Redesigning an antibody Fv against a Variovorax DUF1488 family protein

Target, a DUF1488 family protein from Variovorax: MRSRTPNPIPYRGFDILIQVDRAGDRIFGHADVFANDEFKARLSVGSTRRRTREIRDRLRCLAKSKVDVWALAGPSGAARPH

Starting Fv, numbered sequentially along each chain: VH: EVQLQESGPSLVKPSQTLSLTCSVTGDSSAAEGLSWIRKFPGNKLEYMGYIAYGGFKHYHPSLKSRISITRDTSKNQHYLQLSSVTTEDTATYYCANLNLDYWGEGTLVTVSA VL: DIVLTQSPATLSVTPGDSVSLSCRASQSVSFMLHWYQQKSHESPRLLIKYAKFLESGIPSRFSGSGSGTDFTLSINSVETEDFGMYFCQQGLSMPLTFGGGTKLEIK

Predicted structure:
């Protein structure tokens, strides 16, 4: 990856790291979600003819939605963010 | 240009801890995250995990109880530790960048009594 | 885990032949599929990223196609330096996984 390492995005006690890469007209990105420095999930988006900002925004929204689902499912024994 | 070089003991006894260093050189080496990959006899590749900027880590679930990936940014070095090794951990170990486009030369680690 | 199944396991050819190597994913990986070459005593070398885009410095006789679950690496007119192992790798979900490889060898 040629771009600089992005700053993590804090959200509800989680940290979200987004990386985006491009080849030709294809753009790819990942959001890695951590709770207390423990990896929880990778969410990925691929698209064509989109700007990097659009993919970063989509990944940010998808990651926050995933965190929201985990917070809703708290009684299942999942760790709750502090 | 970024260059990666693995180093460490080539022979480890069962039940011991395998410890490897990846030395990183190049203009942007201190800011990049790093992955560890191993290749078993028989050409099976396994992604072991990574450490990203800020120290965030991911470990392959099957290794989670035995693996530690760390770094020392002042030395431009990354470290892999794998505890309680068995002969099944015999493999060539590589470090690579997060997107796996730059790989080190690899170092063979044999686990044998 | 997403399993990548490569076929054939071994492909014996004469230089000048054109060949295709298959990679099939156990579930869709969209176009987040990459191809690597590994020759004896060397590290893996990225050939193609995102199913079809050649890395800088890779000869144009290599090409990639596919999306979803079925992917193909093609080599038009194999040259002697092309013999070695070929691996596919999916980048969609963790853990990242590799195929079992195809060995391209001289007939």
């Amino acid at each position: 990856m040629r771009s600089r390492t992005p700053n993590p995005i804090p959200y509800r006690g989680f940290d979200i790291l987004i990386q985006v890469d491009r080849a030709g007209d294809r753009i790819f990105g990942h959001a890695d979600v951590f709770a207390n420095d423990e990896f929880k999930a990778r969410l990925s988006v691929g698209s064509t003819r989109r700007r990097t900002r659009e993919i970063r925004d989509r990944l940010r929204c998808l990651a926050k939605s995933k965190v929201d689902v985990w917070a809703l499912a708290g009684p299942s024994g999942a760790a709750r963010p502090h | 240009e970024v260059q990666l070089q693995e180093s460490g003991p080539s022979l480890v006894k069962p039940s011991q801890t395998l410890s490897l260093t990846c030395s990183v050189t190049g203009d942007s080496s201190a800011a990049e995250g790093l992955s560890w990959i191993r290749k078993f006899p028989g050409n099976k590749l396994e992604y072991m995990g990574y450490i990203a900027y800020g120290g965030f880590k991911h470990y392959h679930p099957s290794l989670k109880s035995r693996i530690s990936i760390t770094r020392d940014t002042s030395k431009n070095q990354h470290y892999l530790q794998l505890s309680s090794v068995t002969t099944e951990d015999t493999a060539t170990y590589y470090c690579a960048n997060l997107n796996l486009d730059y790989w080190g030369e690899g170092t063979l680690v044999t686990v044998s009594a | 885990d997403i399993v990548l199944t490569q076929s054939p396991a071994t492909l014996s050819v004469t230089p000048g032949d054109s060949v295709s190597l298959s990679c099939r994913a156990s579930q869709s990986v969209s176009f987040m599929l990459h191809w690597y070459q590994q020759k004896s005593h060397e590290s893996p070398r990225l050939l193609i990223k995102y199913a079809k885009f050649l890395e800088s410095g890779i000869p144009s006789r290599f090409s990639g196609s596919g999306s979803g679950t079925d992917f193909t690496l093609s080599i038009n007119s194999v040259e002697t330096e092309d013999f070695g192992m070929y691996f596919c790798q999916q980048g969609l979900s963790m853990p990242l996984t590799f195929g079992g490889g195809t060995k391209l060898e001289i007939k």

Every structure and binding outcome here is a computed prediction, and none was measured.

The first variant was VH L98M + VL F53Y. VH Leu98 had only grazed the target's Gln19, while VL Phe53 lay against its Ala23, Gly24 and Arg26. The pair scored about level with the starting design, which remained the current lead. Met98 still only grazed Gln19, and Tyr53 kept the ring's packing while adding a hydrogen bond to Asp25. An exposed hydrogen bond may do little more than replace one to water.

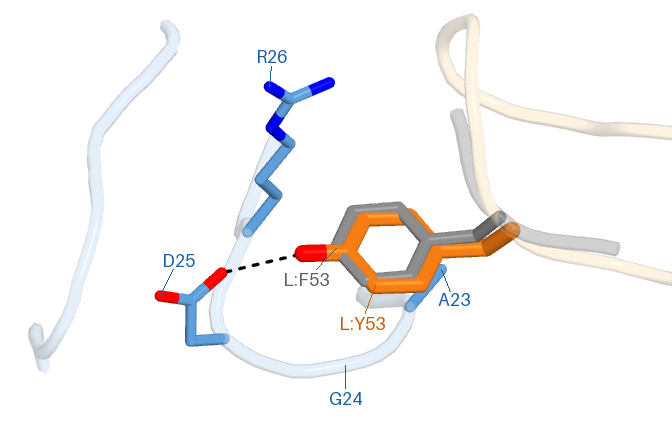
VL F53Y beside target Ala23, Gly24, Asp25 and Arg26, with the old side chain gray, the new one orange and the target's residues blue. Throughout, dashed lines are the polar contacts of just the one model drawn; the text goes by what most predictions agree on, which may be fewer bonds.

Next came VH G33M + F56L. Gly33 had no steady contact, and Phe56 rested on the target's Pro8, Asp15, Leu17 and Phe34. This variant was expected to enhance affinity greatly and became the current lead. Met33 brushed Gln19, while Leu56 traded Leu17 for Asp37. Elsewhere, VH Leu98 settled against Gln19, VL Met32 reached His30, and the VL Gly91 backbone bonded to Arg42, as several VL contacts with Arg26 disappeared. Such distant effects suggested that the whole Fv had shifted a little.

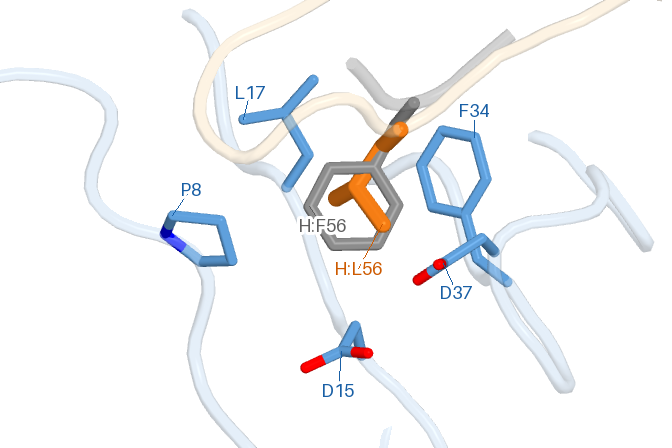
VH F56L with target Pro8, Asp15, Leu17, Phe34 and Asp37.

In VH H58F + VL M32R, the residues replaced were a histidine lying on the target's Phe39 and a methionine against its Phe28 and His30. The result scored far below the current lead and was dropped. No reliable binding arrangement emerged, so there were no new contacts to read, and neither change could be singled out.

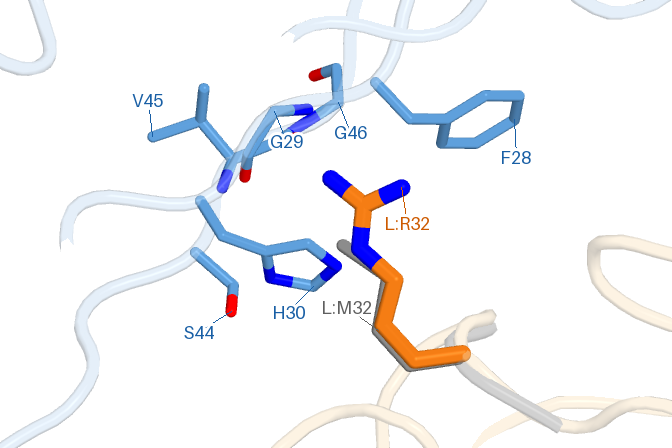
VL M32R overlaid on the earlier design's pose, near target Phe28, His30 and Ser44.

VH Y50A + Y59W altered two tyrosines in CDR-H2. Tyr50 had hydrogen-bonded to the target's Asp32 and packed against Phe34, whereas Tyr59 had no lasting contact. A large reduction in affinity was expected, and the current lead stood. Neither Ala50 nor Trp59 engaged the target, although VH His58 now touched Phe34. Losing both the hydroxyl and the ring at position 50 was the likelier cause, though Trp59 may have contributed.

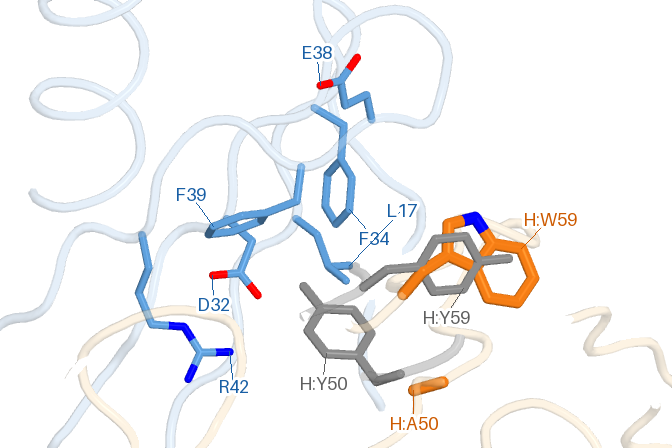
VH Y50A + Y59W with target residues including Asp32, Phe34 and Phe39.

VL M32R was then tried alone, again replacing the methionine beside the target's Phe28 and His30. It scored far below the current lead and was not kept. The complex once more could not be placed with confidence, so this change was enough to explain the earlier loss with VH H58F. In this sequence background, a charged group may have been hard to accommodate where a nonpolar side chain had sat.

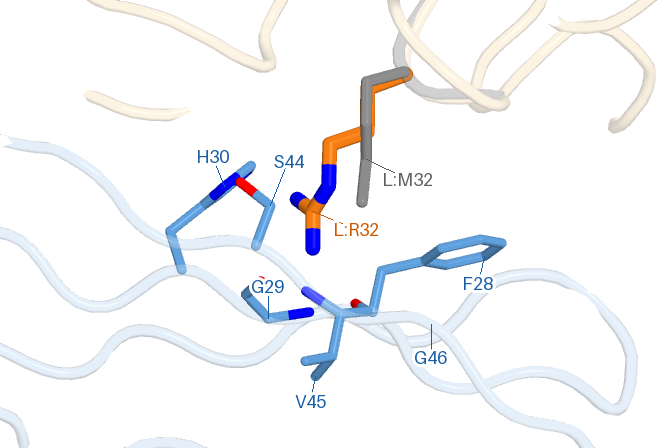
VL M32R superimposed on the earlier design's pose, with target Phe28, Gly29, His30 and Val45.

VH L56F restored the original residue in place of the leucine touching the target's Pro8, Asp15, Phe34 and Asp37. The reversal was expected to reduce affinity sharply, so Leu56 stayed. Phe56 touched all four and Leu17 too, but the VL contacts with Arg26 returned and those with His30 and the Gly91 bond to Arg42 were lost. This tied the earlier shift to position 56. The bulkier ring apparently held the Fv in a less favorable position despite touching more residues.

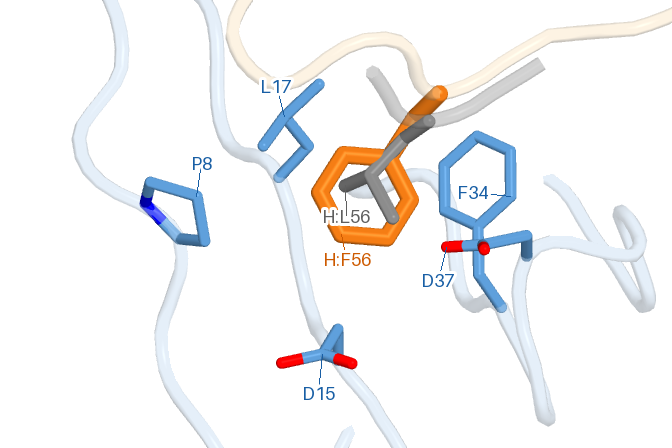
VH L56F among target Pro8, Asp15, Leu17, Phe34 and Asp37.

VH D101N changed a CDR-H3 aspartate that had no steady contact with the target. It scored above the current lead and took its place. Asn101 made no contact either, so the interface did not explain the gain. Removing the charge might have affected the loop's shape or longer-range electrostatics.

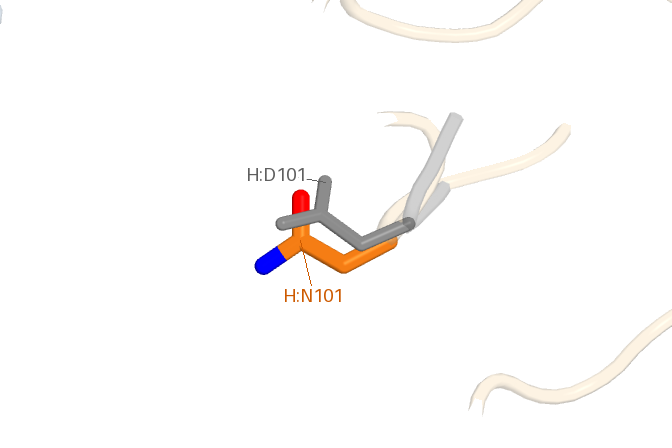
VH D101N, with no target residue near enough to be drawn.

The following variant was VH H58F + VL G91S. His58 had packed against the target's Phe39, and Gly91 had bonded to Arg42 through its backbone. Together the changes were expected to enhance affinity, and both were carried forward. The new residues kept the same partners, while VH Met33 lost a contact with Thr5. Phenylalanine may have been a better nonpolar match for Phe39, or serine may have steadied CDR-L3, but their effects were not separated.

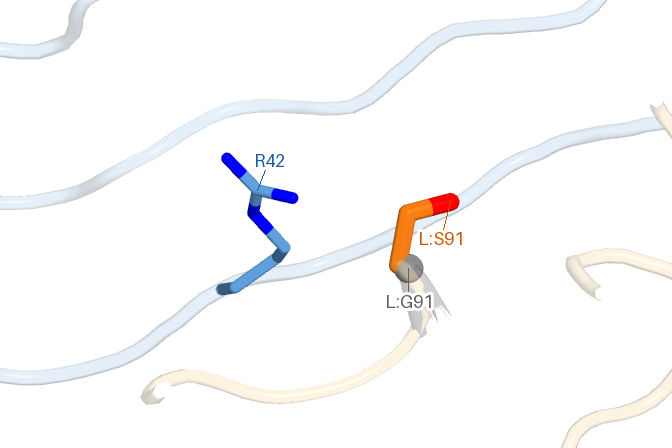
VL G91S next to target Arg42.

VH S29I + VL M32R replaced a serine with no regular target contact and the methionine that now packed only on the target's Phe28. This combination scored far below the current lead and was discarded. It gave no trustworthy model of the complex. That matched the earlier Arg32 variants and left the effect of Ile29 unknown.

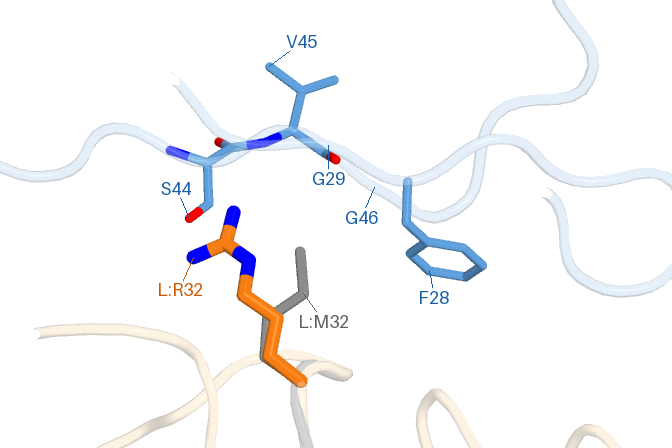
VL M32R placed on the earlier design's pose, beside target Phe28, Gly29, Ser44 and Val45.

Two aromatic residues changed in VH Y53D + VL F53W. VH Tyr53 had hydrogen-bonded to the target's Asn7 and packed on Asn7 and Pro8, and VL Phe53 covered Ala23, Gly24, Arg26 and Phe28. Expected affinity was essentially unchanged, and the current lead was retained. Asp53 only skimmed Asn7, Pro8 and Leu17, Trp53 kept all of the phenylalanine's partners, and VH Leu98 packed on Gln19. Both sites seemed tolerant, unless a gain at one hid a loss at the other.

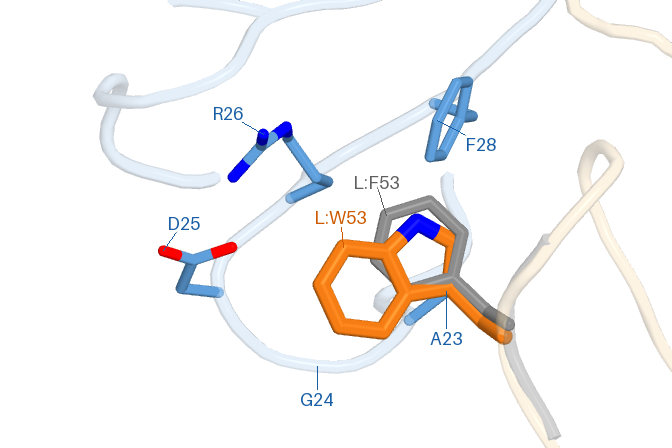
VL F53W against target Ala23, Gly24, Asp25, Arg26 and Phe28.

VH S28P put proline in place of a CDR-H1 serine that did not engage the target. It scored about the same as the current lead and was not adopted. Pro28 also stayed clear of the target, and any stiffening of the loop apparently mattered little.

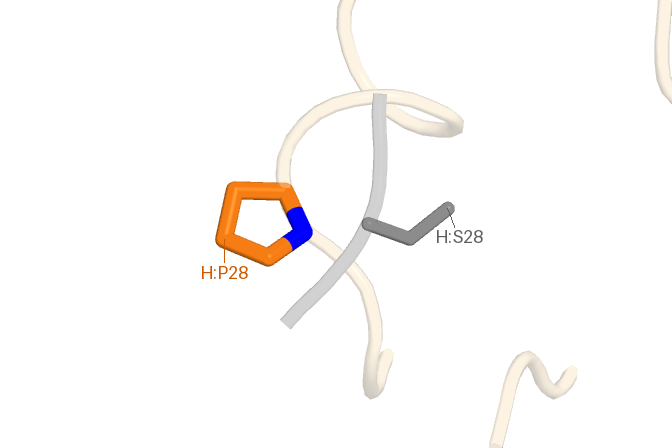
VH S28P, with no target residue within drawing range.

VL S30D + M32R changed CDR-L1 at Ser30, which had no steady contact, and at Met32, which lay on the target's Phe28. The pair was expected to enhance affinity and became the current lead. Arg32 now hydrogen-bonded to the backbones of Gly29 and Val45, and both bonded to and packed against Ser44. Backbone carbonyls are good partners for arginine's many hydrogen-bond donors. Asp30 made no target contact, yet it was present in the only Arg32 variant that improved. It may have balanced the charge or helped orient the arginine, although it was never tried alone.

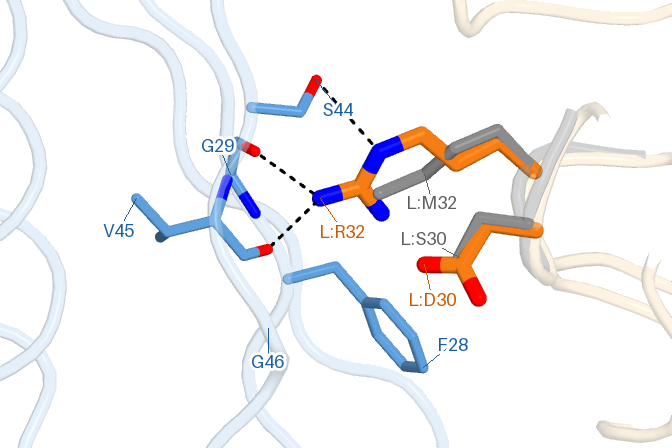
VL S30D + M32R with target Phe28, Gly29, Ser44, Val45 and Gly46.

In CDR-L2, VL Y50R + F53Y replaced two rings. Tyr50 had hydrogen-bonded to the target's Asp21 and packed on Asp21, Ala23 and Phe28, while Phe53 spanned Ala23, Gly24, Arg26 and Phe28. The variant scored far below the current lead and was set aside. Its position on the target was too uncertain to yield contacts. Since F53Y had appeared harmless in an earlier pair, Arg50 was the stronger suspect, as it removed a ring and put positive charge beside VL Lys49.

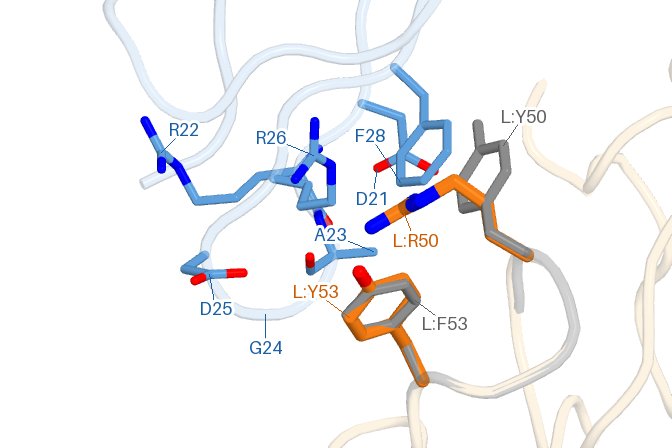
VL Y50R + F53Y laid over the earlier design's pose, near target Asp21, Ala23, Arg26 and Phe28.

VH L98G + VL M94Y replaced the leucine that lightly touched the target's Gln19 and the methionine packed against its Phe39 and Arg42. Affinity was expected to fall steeply, leaving the current lead in place. Gly98 lost contact, while Tyr94 kept both partners and added a hydrogen bond to Arg42. The contacts alone did not account for so large a drop. Glycine may have loosened CDR-H3, or tyrosine may have been too bulky.

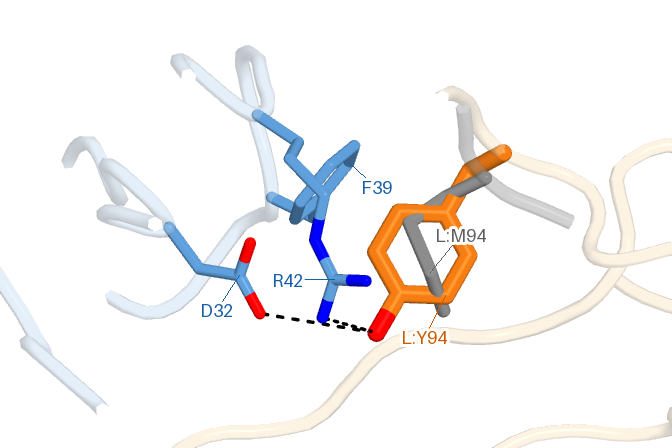
VL M94Y with target Asp32, Phe39 and Arg42.

VH L56K + VL Y50L changed the leucine on the target's Pro8, Asp15, Phe34 and Asp37, along with the tyrosine at Asp21, Ala23 and Phe28. It scored far below the current lead and was not taken forward. Lys56 formed salt bridges to Asp15 and Asp37 and bonded to the Asn36 backbone, and VH Lys57 gained backbone bonds to Asp37 and Phe39. Leu50, however, kept only Ala23 and added a backbone bond to Arg26, while VL Arg32 lost Gly29 and VL Phe53 lost Phe28. The new polar contacts probably could not offset the disturbed VL side, though lysine itself may also have been costly.

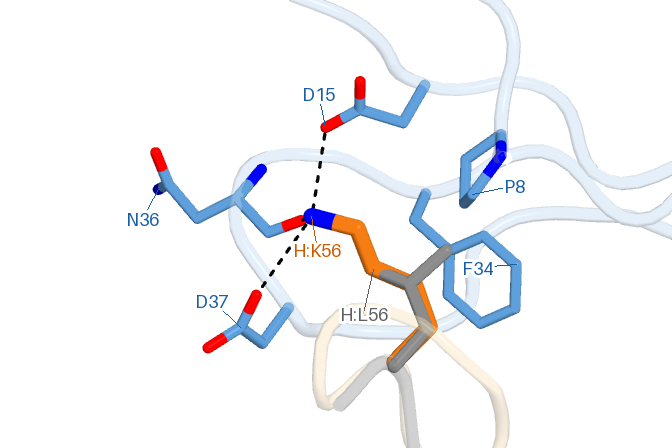
VH L56K beside target Pro8, Asp15, Phe34, Asn36 and Asp37.

The best design overall was the one reached with VL S30D + M32R. It carried VH G33M + F56L + H58F + D101N and VL S30D + M32R + G91S, scored far above the start, and had a confidently predicted interface.

Its sequence: VH: EVQLQESGPSLVKPSQTLSLTCSVTGDSSAAEMLSWIRKFPGNKLEYMGYIAYGGLKFYHPSLKSRISITRDTSKNQHYLQLSSVTTEDTATYYCANLNLNYWGEGTLVTVSA VL: DIVLTQSPATLSVTPGDSVSLSCRASQSVDFRLHWYQQKSHESPRLLIKYAKFLESGIPSRFSGSGSGTDFTLSINSVETEDFGMYFCQQSLSMPLTFGGGTKLEIK

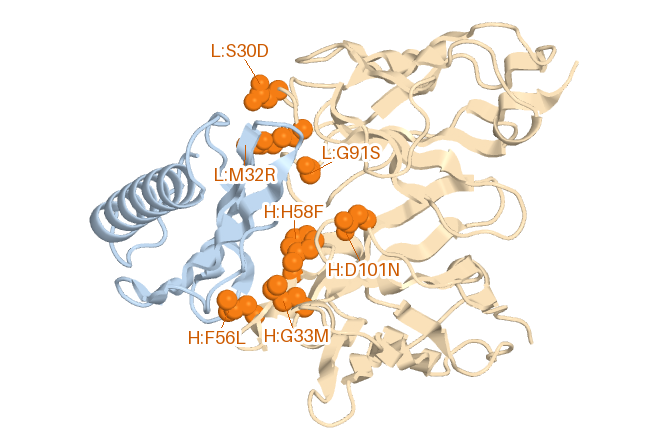
The whole final complex, with the target pale blue, the binder pale orange and side chains that differ from the start as orange spheres.

For this target, the predictions favored a binder lying across its strands with a mix of rings and well-placed polar groups. In VH, that meant Tyr50 against the target's Asp32 and Phe34, leucine rather than phenylalanine at 56 over Pro8 and Phe34, and Phe58 on Phe39, with Lys64 paired to Glu38. Neutral Asn101 was preferred to aspartate despite making no contact.

In VL, the favored design held the target's Asp21 with Lys49 and Tyr50, laid an aromatic residue at 53 over Ala23 to Phe28, and met Arg42 with Met94 and the backbone of Ser91. Arg32 was favored at Gly29, Ser44 and Val45 only in the company of Asp30. Every variant that replaced either Tyr50, or paired VH Gly98 with VL Tyr94, scored far lower, although each involved two changes. The predictions argued against those substitutions, and against assuming that an extra hydrogen bond or salt bridge would make a better design.